# Mutations in a nanobody designed against 2-C-methyl-D-erythritol 2,4-cyclodiphosphate synthase

The target was bacterial 2-C-methyl-D-erythritol 2,4-cyclodiphosphate synthase.

Target sequence: MRVGHGYDVHKLVEGRKLILGGVEIPHEKGLLGHSDADVLAHAIMDAILGAAALGDIGKHFPDTDDKFKGADSIKLLEHVGMLINEKKYTISNIDSTIIAQRPKLAPYIEKMRKNIANALNIEEDQVNIKATTEEGLGFTGKGEGIASHAVALIFKANS

Starting nanobody, numbered sequentially along the chain: QVQLQESGGGLVQAGESLRLSCAASGGTISDYRVGWFRQAPGKEREFVASINGKSGNTYAMDFVKGRFTISRDNSKNTLYLQMNSLKPEDTAVYYCAAVDRRRQLYHEDFVDYWGQGTQVTVSS

The two are predicted to dock like this:
């Protein structure tokens, strides 16, 4: 069995939609990035790629490639799931944390779980998502950005 | 142990439609992720589409985007592939496949159970 970890962070700015786990969340600011800046999806992709020793999302979906400009991060997550399966790996489970001072995320977590499980063709109980504040401390606590961590466990076919 | 039996293949003209069926026995398709692979002459077997037997969530490859629809009827323990706007490139043996519902179904090496295949030939 193999473990990987992912971390991502994006700045909160006016004029962007807030998208986490493929869910558009009502808020006065959204996340800045080349894609839809879905920090949870990105952390999960990096965890999966890391577990397979395939680098990170920047290697597979470079910002310099116009076919990924404005890309839906859930669709990129689908491609990562297919990529590791082609390498004869399958996903056991995923655990994750979203670090955000505001908005409150609890009402949206179940839909995020469903979106991620469907994108990876796994069951919802193989995906866990936690949300926490930063207690008003640092850039996340001051509402300057949102960060996410993820851990993925994968295993090789026939092992 | 589930057993899979395809039907509905045949010879058609480009632009026409076919519906493939896969009857399951010895197991319940709601316990599986089920789908279709195809193998054209001289090519490797490739994934086409899948459906979660319990939830009904589907995925199809881009090369069949908008043309093929996968579905299931759990009361009949049967999987379907509706193939519309067929092209000569769709000519292949089509295989029904199943894997445990908790696993992904993109690579043939993960398939636990195969059907025998049904020939689809699309003439121009």
């Amino acid at each position: 069995m193999r473990v990987g970890h992912g971390y991502d962070v994006h700045k909160l700015v006016e004029g962007r939609k807030l998208i986490l786990g493929g869910v558009e969340i009502p808020h006065e600011k959204g996340l800045l990035g080349h894609s839809d800046a879905d920090v949870l999806a990105h952390a999960i992709m990096d965890a999966i790629l890391g577990a397979a020793a395939l680098g990170d999302i920047g290697k597979h979906f470079p910002d310099t490639d116009d076919k990924f400009k404005g890309a839906d991060s859930i669709k990129l997550l689908e491609h990562v799931g297919m990529l590791i399966n082609e390498k004869k790996y399958t996903i056991s489970n995923i655990d994750s944390t979203i670090i955000a001072q505001r908005p409150k995320l609890a009402p949206y977590i179940e839909k995020m779980r469903k979106n991620i499980a469907n994108a990876l063709n796994i069951e919802e109980d193989q995906v866990n998502i936690k949300a926490t504040t930063e207690e008003g401390l640092g850039f996340t606590g001051k509402g300057e950005g949102i960060a996410s961590h993820a851990v993925a466990l994968i295993f090789k076919a026939n092992s | 142990q589930v057993q899979l039996q395809e039907s509905g293949g045949g010879l058609v003209q480009a632009g026409e439609s076919l519906r493939l069926s896969c009857a399951a026995s010895g197991g319940t398709i709601s316990d599986y992720r089920v789908g279709w692979f195809r193998q054209a002459p001289g090519k490797e077997r490739e994934f086409v589409a899948s459906i979660n037997g319990k939830s009904g969530n589907t995925y199809a490859m881009d090369f069949v985007k908008g043309r093929f629809t996968i579905s299931r009827d759990n009361s009949k323990n049967t999987l379907y592939l509706q193939m519309n706007s067929l092209k000569p490139e769709d000519t292949a043996v089509y295989y029904c496949a199943a894997v445990d519902r908790r696993r992904q179904l993109y690579h043939e090496d993960f398939v636990d159970y195969w059907g025998q295949g049904t020939q689809v030939t699309v003439s121009s």

All structures and binding effects described here were predicted by computation rather than measured.

## R102N

Replacing Arg102 in the binder's CDR3 with asparagine sharply reduced predicted affinity. The arginine had formed a salt bridge with target Asp125 and rested against target Gln126, to which its backbone also hydrogen-bonded. The variant could not be placed reliably on the target, but a short, neutral side chain would be expected to lose both the charge pairing and the reach. Arg102 was retained.

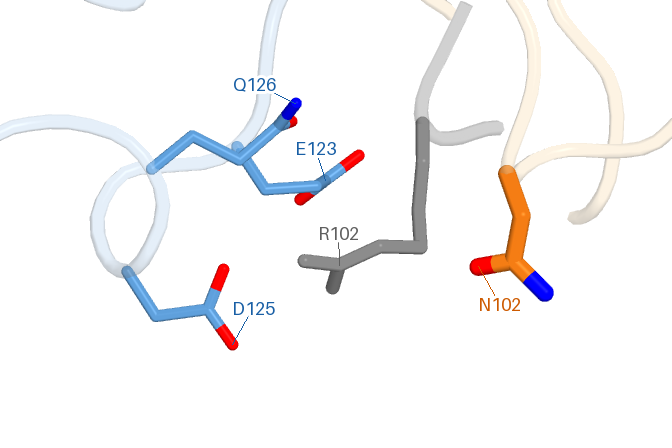
R102N near target Glu123, Asp125 and Gln126, with the old side chain in gray, the new one in orange and target residues in blue. Each close-up shows one of several predicted models, with close polar atoms joined by dashes; the discussion ignores those that don't recur across predictions.

## Q104L

The CDR3 mutation Q104L was predicted to weaken binding greatly. In the parent sequence, Gln104 hydrogen-bonded to target Thr90 and to the target backbone at Gly81 and Leu120, while lying against Ile91 and Asn121. No dependable binding geometry emerged for the variant. Leucine is similar in bulk but has no amide, so it probably left those polar groups without a partner. The mutation was discarded.

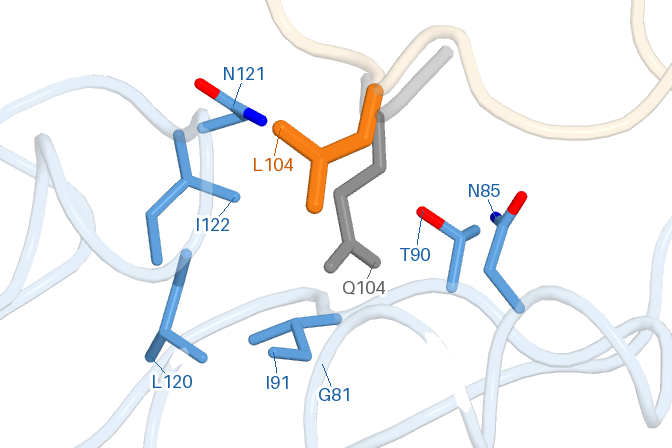
Q104L, overlaid on the parent's pose, with target Gly81, Thr90, Ile91, Leu120 and Asn121.

## R33T

Predicted affinity fell when Arg33 in CDR1 became threonine. Arg33 had lain against target Asn121 and hydrogen-bonded to both its side chain and its backbone. Threonine was probably too short to do the same, although the modelled complex was too uncertain to show this. The starting design remained the parent sequence.

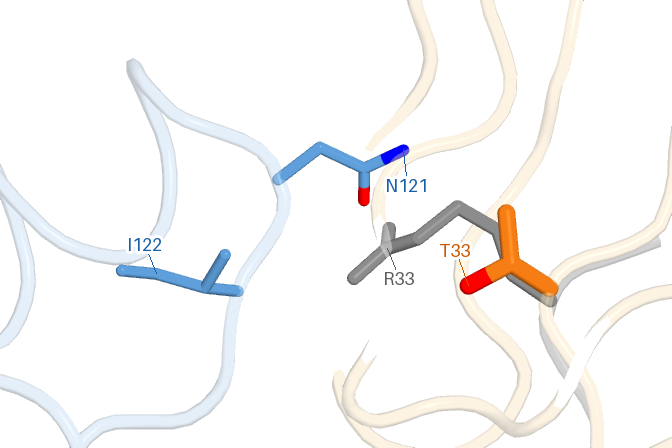
R33T beside target Asn121 and Ile122.

## R33K and R103K

Together, R33K in CDR1 and R103K in CDR3 improved predicted binding. Lys33, still long and positively charged, preserved the arginine's interactions with target Asn121. Binder position 103 only grazed target Thr90 and Asn121 with either residue. Nearby, binder Gln104 gained a backbone hydrogen bond to target Thr90 and lost its packing against Asn121. This adjustment may have helped, but neither mutation was tested alone, so neither could be credited. Both were carried forward.

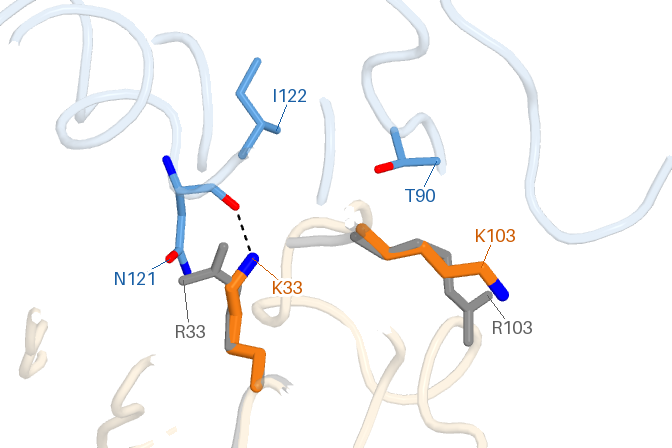
R33K and R103K with target Thr90, Asn121 and Ile122.

## N52Y and H107Q

Combining N52Y in CDR2 with H107Q in CDR3 caused a large fall in predicted affinity. Asn52 had hydrogen-bonded to target Glu123, while His107 had contacted target Asn85 through packing and a backbone hydrogen bond. The variant had no well-defined placement. A bulky tyrosine may not have fitted where the small amide sat, but the loss of the histidine ring could also have contributed. Neither mutation was kept.

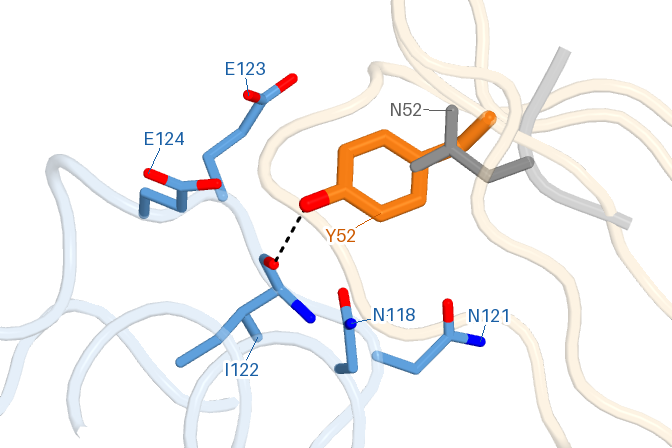
N52Y near target Asn118, Asn121, Ile122, Glu123 and Glu124.

## K33E

Reversing the charge at binder position 33 was predicted to weaken binding severely. Lys33 had donated hydrogen bonds to the backbone and side chain of target Asn121, which a glutamate carboxylate cannot do. Repulsion from target Glu123 was also plausible, though no trustworthy model of the complex was obtained. Lys33 stayed in place.

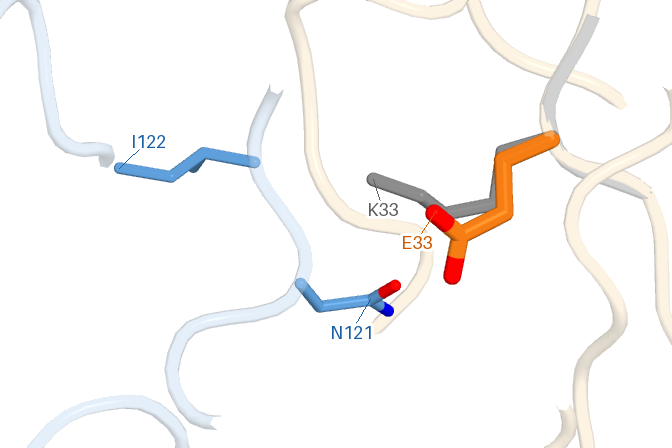
K33E, superimposed on the parent's pose, beside target Asn121 and Ile122.

## L105I

Predicted affinity rose with L105I in CDR3. Both leucine and isoleucine made only marginal contact with target Asn85 and Asn121, so the contacts did not explain the gain. An effect of side-chain shape on the loop's conformation was one possibility. This variant became the parent sequence.

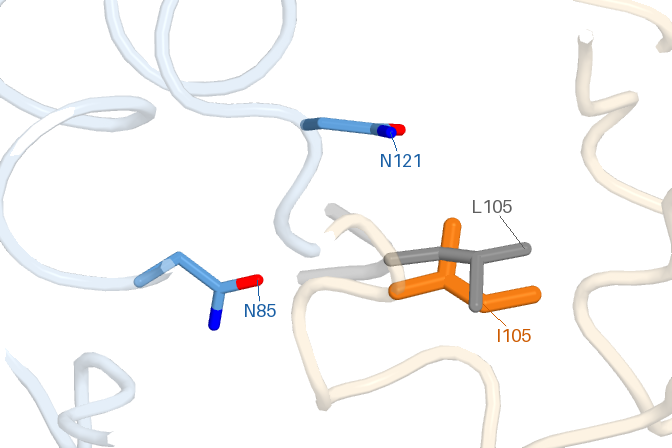
L105I with target Asn85 and Asn121.

## K33T and R102Q

Predicted binding was greatly reduced in the variant carrying K33T in CDR1 and R102Q in CDR3. It lacked both the lysine that hydrogen-bonded to target Asn121 and the arginine that paired with target Asp125, and its position on the target was unresolved. The result agreed with the earlier losses from R33T and R102N, although the share due to each mutation was unknown. Both were dropped.

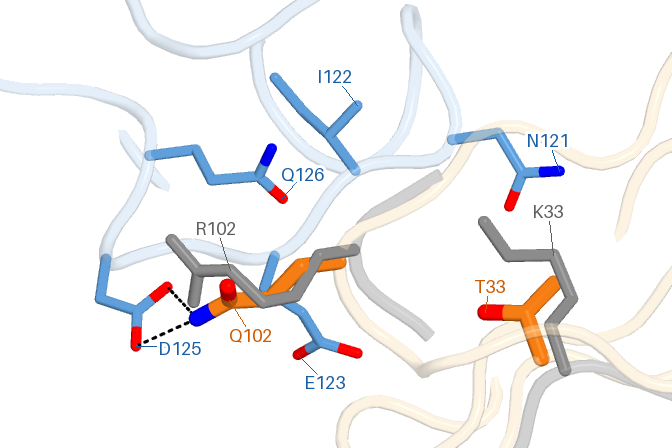
K33T and R102Q with target Asn121, Ile122, Glu123, Asp125 and Gln126.

## R102H

Histidine at binder position 102 left predicted binding essentially unchanged. His102 replaced the salt bridge to target Asp125 with a hydrogen bond, kept the interactions with Gln126 and added contact with Glu123. Binder Tyr106, His107 and Asp109 also gained packing against target Asn121, Asn85 and Lys88, respectively. The salt bridge therefore seemed replaceable when the side chain still engaged Asp125 and Gln126, perhaps helped by the added contacts. With no clear gain, the parent sequence kept Arg102.

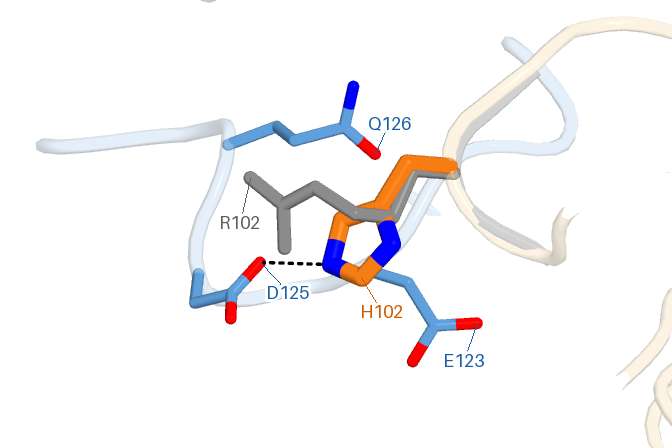
R102H alongside target Glu123, Asp125 and Gln126.

## K33G and Y106G

Introducing glycine at both Lys33 in CDR1 and Tyr106 in CDR3 lowered predicted affinity steeply. Gly33 made no persistent target contact. Gly106 kept the backbone hydrogen bond to target Asn85 but lost the ring's packing against Met82 and Asn85.

The binder also shifted: its Asn52 switched from target Glu123 to Glu78, its Phe47 met target Met82, and its Arg101 no longer lay against Glu123. The new contacts apparently could not make up for the missing side chains, and the variant was set aside.

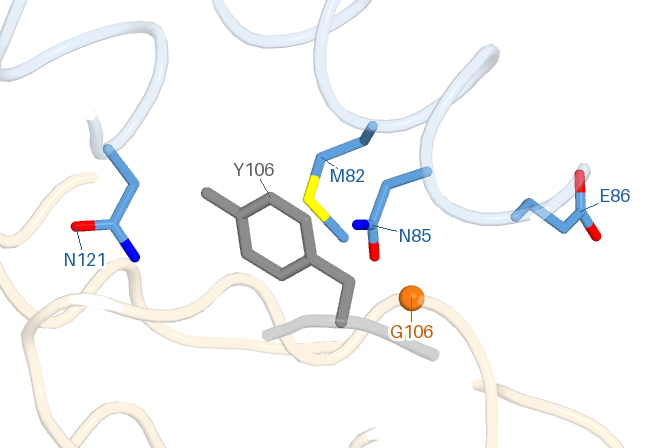
Y106G near target Met82, Asn85, Glu86 and Asn121.

## F110Y

F110Y in CDR3 was predicted to weaken binding markedly. Phe110 had nestled among target Asn85, Lys88, Tyr89, Thr90 and Ala157, whereas Tyr110 kept only the Ala157 contact. Binder Arg102 also lost its hold on target Gln126, and binder Gln104 its hydrogen bond to target Gly81, although binder Tyr106 gained contact with Asn121. The site seemed unable to accept the added hydroxyl without displacing the ring and disturbing the loop. Phe110 was retained.

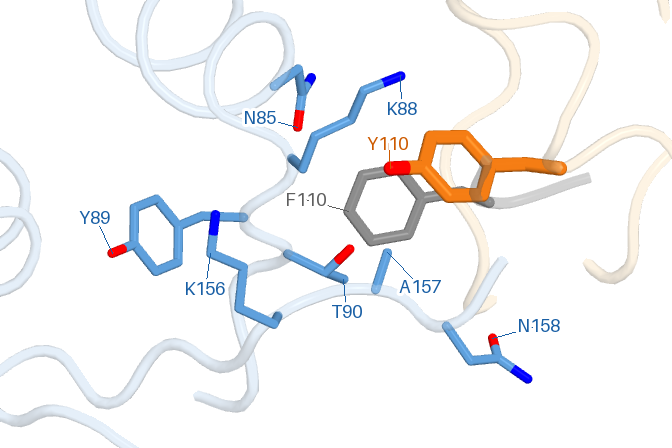
F110Y among target Asn85, Lys88, Tyr89, Thr90 and Ala157.

## Y59M

Replacing Tyr59 in CDR2 with methionine produced a large rise in predicted affinity. Met59 maintained the tyrosine's contacts with target Glu78 and Met82 and also reached Asn121, against which binder Tyr106 now settled as well. A flexible, nonpolar side chain probably followed this helical surface more closely than a rigid ring. Y59M was incorporated into the parent sequence.

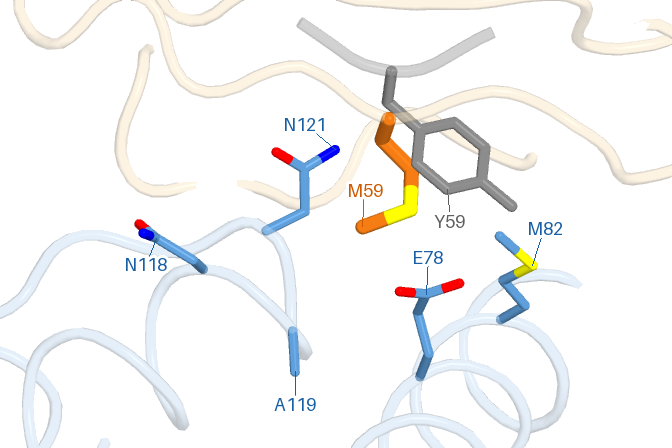
Y59M with target Glu78, Met82, Asn118, Ala119 and Asn121.

## S50I and I105V

Pairing S50I in CDR2 with I105V in CDR3 strongly reduced predicted binding. Ser50 had hydrogen-bonded to target Asn121, which Ile50 merely brushed, while position 105 remained peripheral. Binder Tyr106 also lost its hydrogen bond to Asn121, and binder Met59 and Gln104 lost packing against target Met82 and Asn85, respectively. Disruption of the polar network around Asn121 by Ile50 was a plausible cause, but an effect of Val105 could not be excluded. Neither was carried forward.

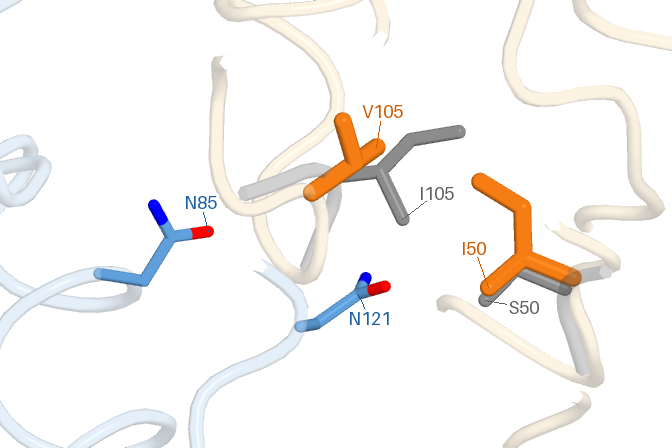
S50I and I105V with target Asn85 and Asn121.

## F110E

Predicted affinity fell when binder Phe110 became glutamate. The ring's broad packing gave way to a hydrogen bond with target Asn85. Other contacts rearranged: binder Asn57 and Gln104 gained hydrogen bonds to target Asn121 while binder Ser50 lost its own, and binder Met59 parted from target Met82. As with F110Y, the loss suggested that the fit of the nonpolar ring mattered more than an added polar group. The parent sequence was unchanged.

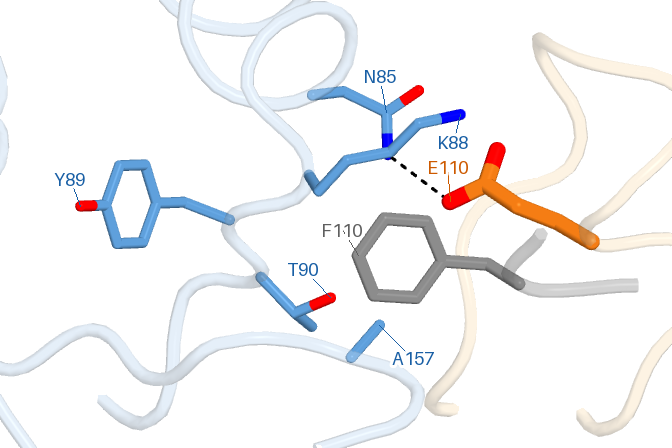
F110E among target Asn85, Lys88, Tyr89, Thr90 and Ala157.

## Y106P

Proline in place of CDR3 Tyr106 was predicted to weaken binding greatly. The tyrosine had rested against target Met82, Asn85 and Asn121, hydrogen-bonding to Asn121 through its side chain and to Asn85 through its backbone. The variant gave no reliable bound structure. Proline lacks the aromatic ring and backbone NH, and it restricts loop geometry, any of which could have contributed. The mutation was not kept.

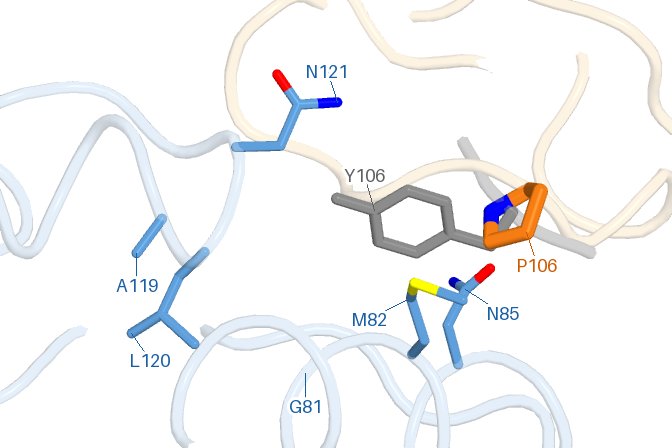
Y106P near target Gly81, Met82, Asn85 and Asn121.

## Final design: R33K, Y59M, R103K and L105I

The best design combined these four mutations, and its predicted binding was greatly improved over that of the starting nanobody. Its interface was modelled with confidence.

Final sequence: QVQLQESGGGLVQAGESLRLSCAASGGTISDYKVGWFRQAPGKEREFVASINGKSGNTMAMDFVKGRFTISRDNSKNTLYLQMNSLKPEDTAVYYCAAVDRRKQIYHEDFVDYWGQGTQVTVSS

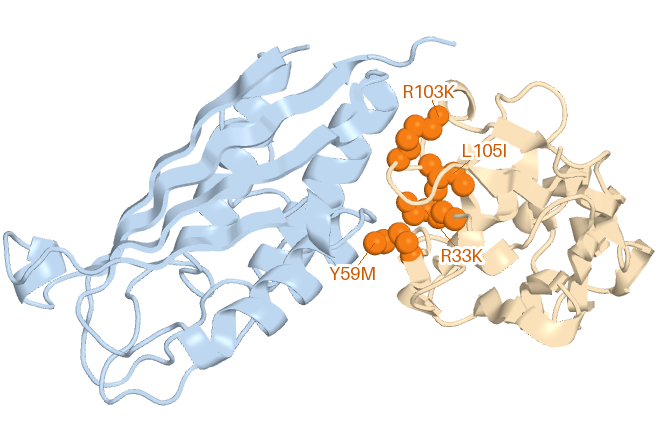
The final complex, with the target in pale blue, the binder in pale orange and the side chains changed by R33K, Y59M, R103K and L105I as orange spheres.

## What the predictions favored

The predictions favored a binder that surrounded target Asn121 with hydrogen-bonding partners: a long, positive donor at position 33, a small polar residue at 50 and tyrosine at 106. Beside these, flexible methionine at 59 was preferred to tyrosine over target Glu78 and Met82.

In CDR3, the favored residues were glutamine at 104 to bond with the target backbone, phenylalanine at 110 to fit the site around target Tyr89, and arginine or histidine at 102 to engage target Asp125 and Gln126. Binder Asn52 and Arg101 complemented target Glu123, and binder Asp109 paired with target Lys88, though their individual contributions were not tested. Isoleucine was preferred to leucine at 105 despite little direct contact.

The changes to avoid, on these predictions, were shortening or reversing the charge of residue 33, placing a short neutral side chain at 102, exchanging hydrogen-bonding side chains for hydrophobic ones, removing the ring at 106 and adding polarity at 110.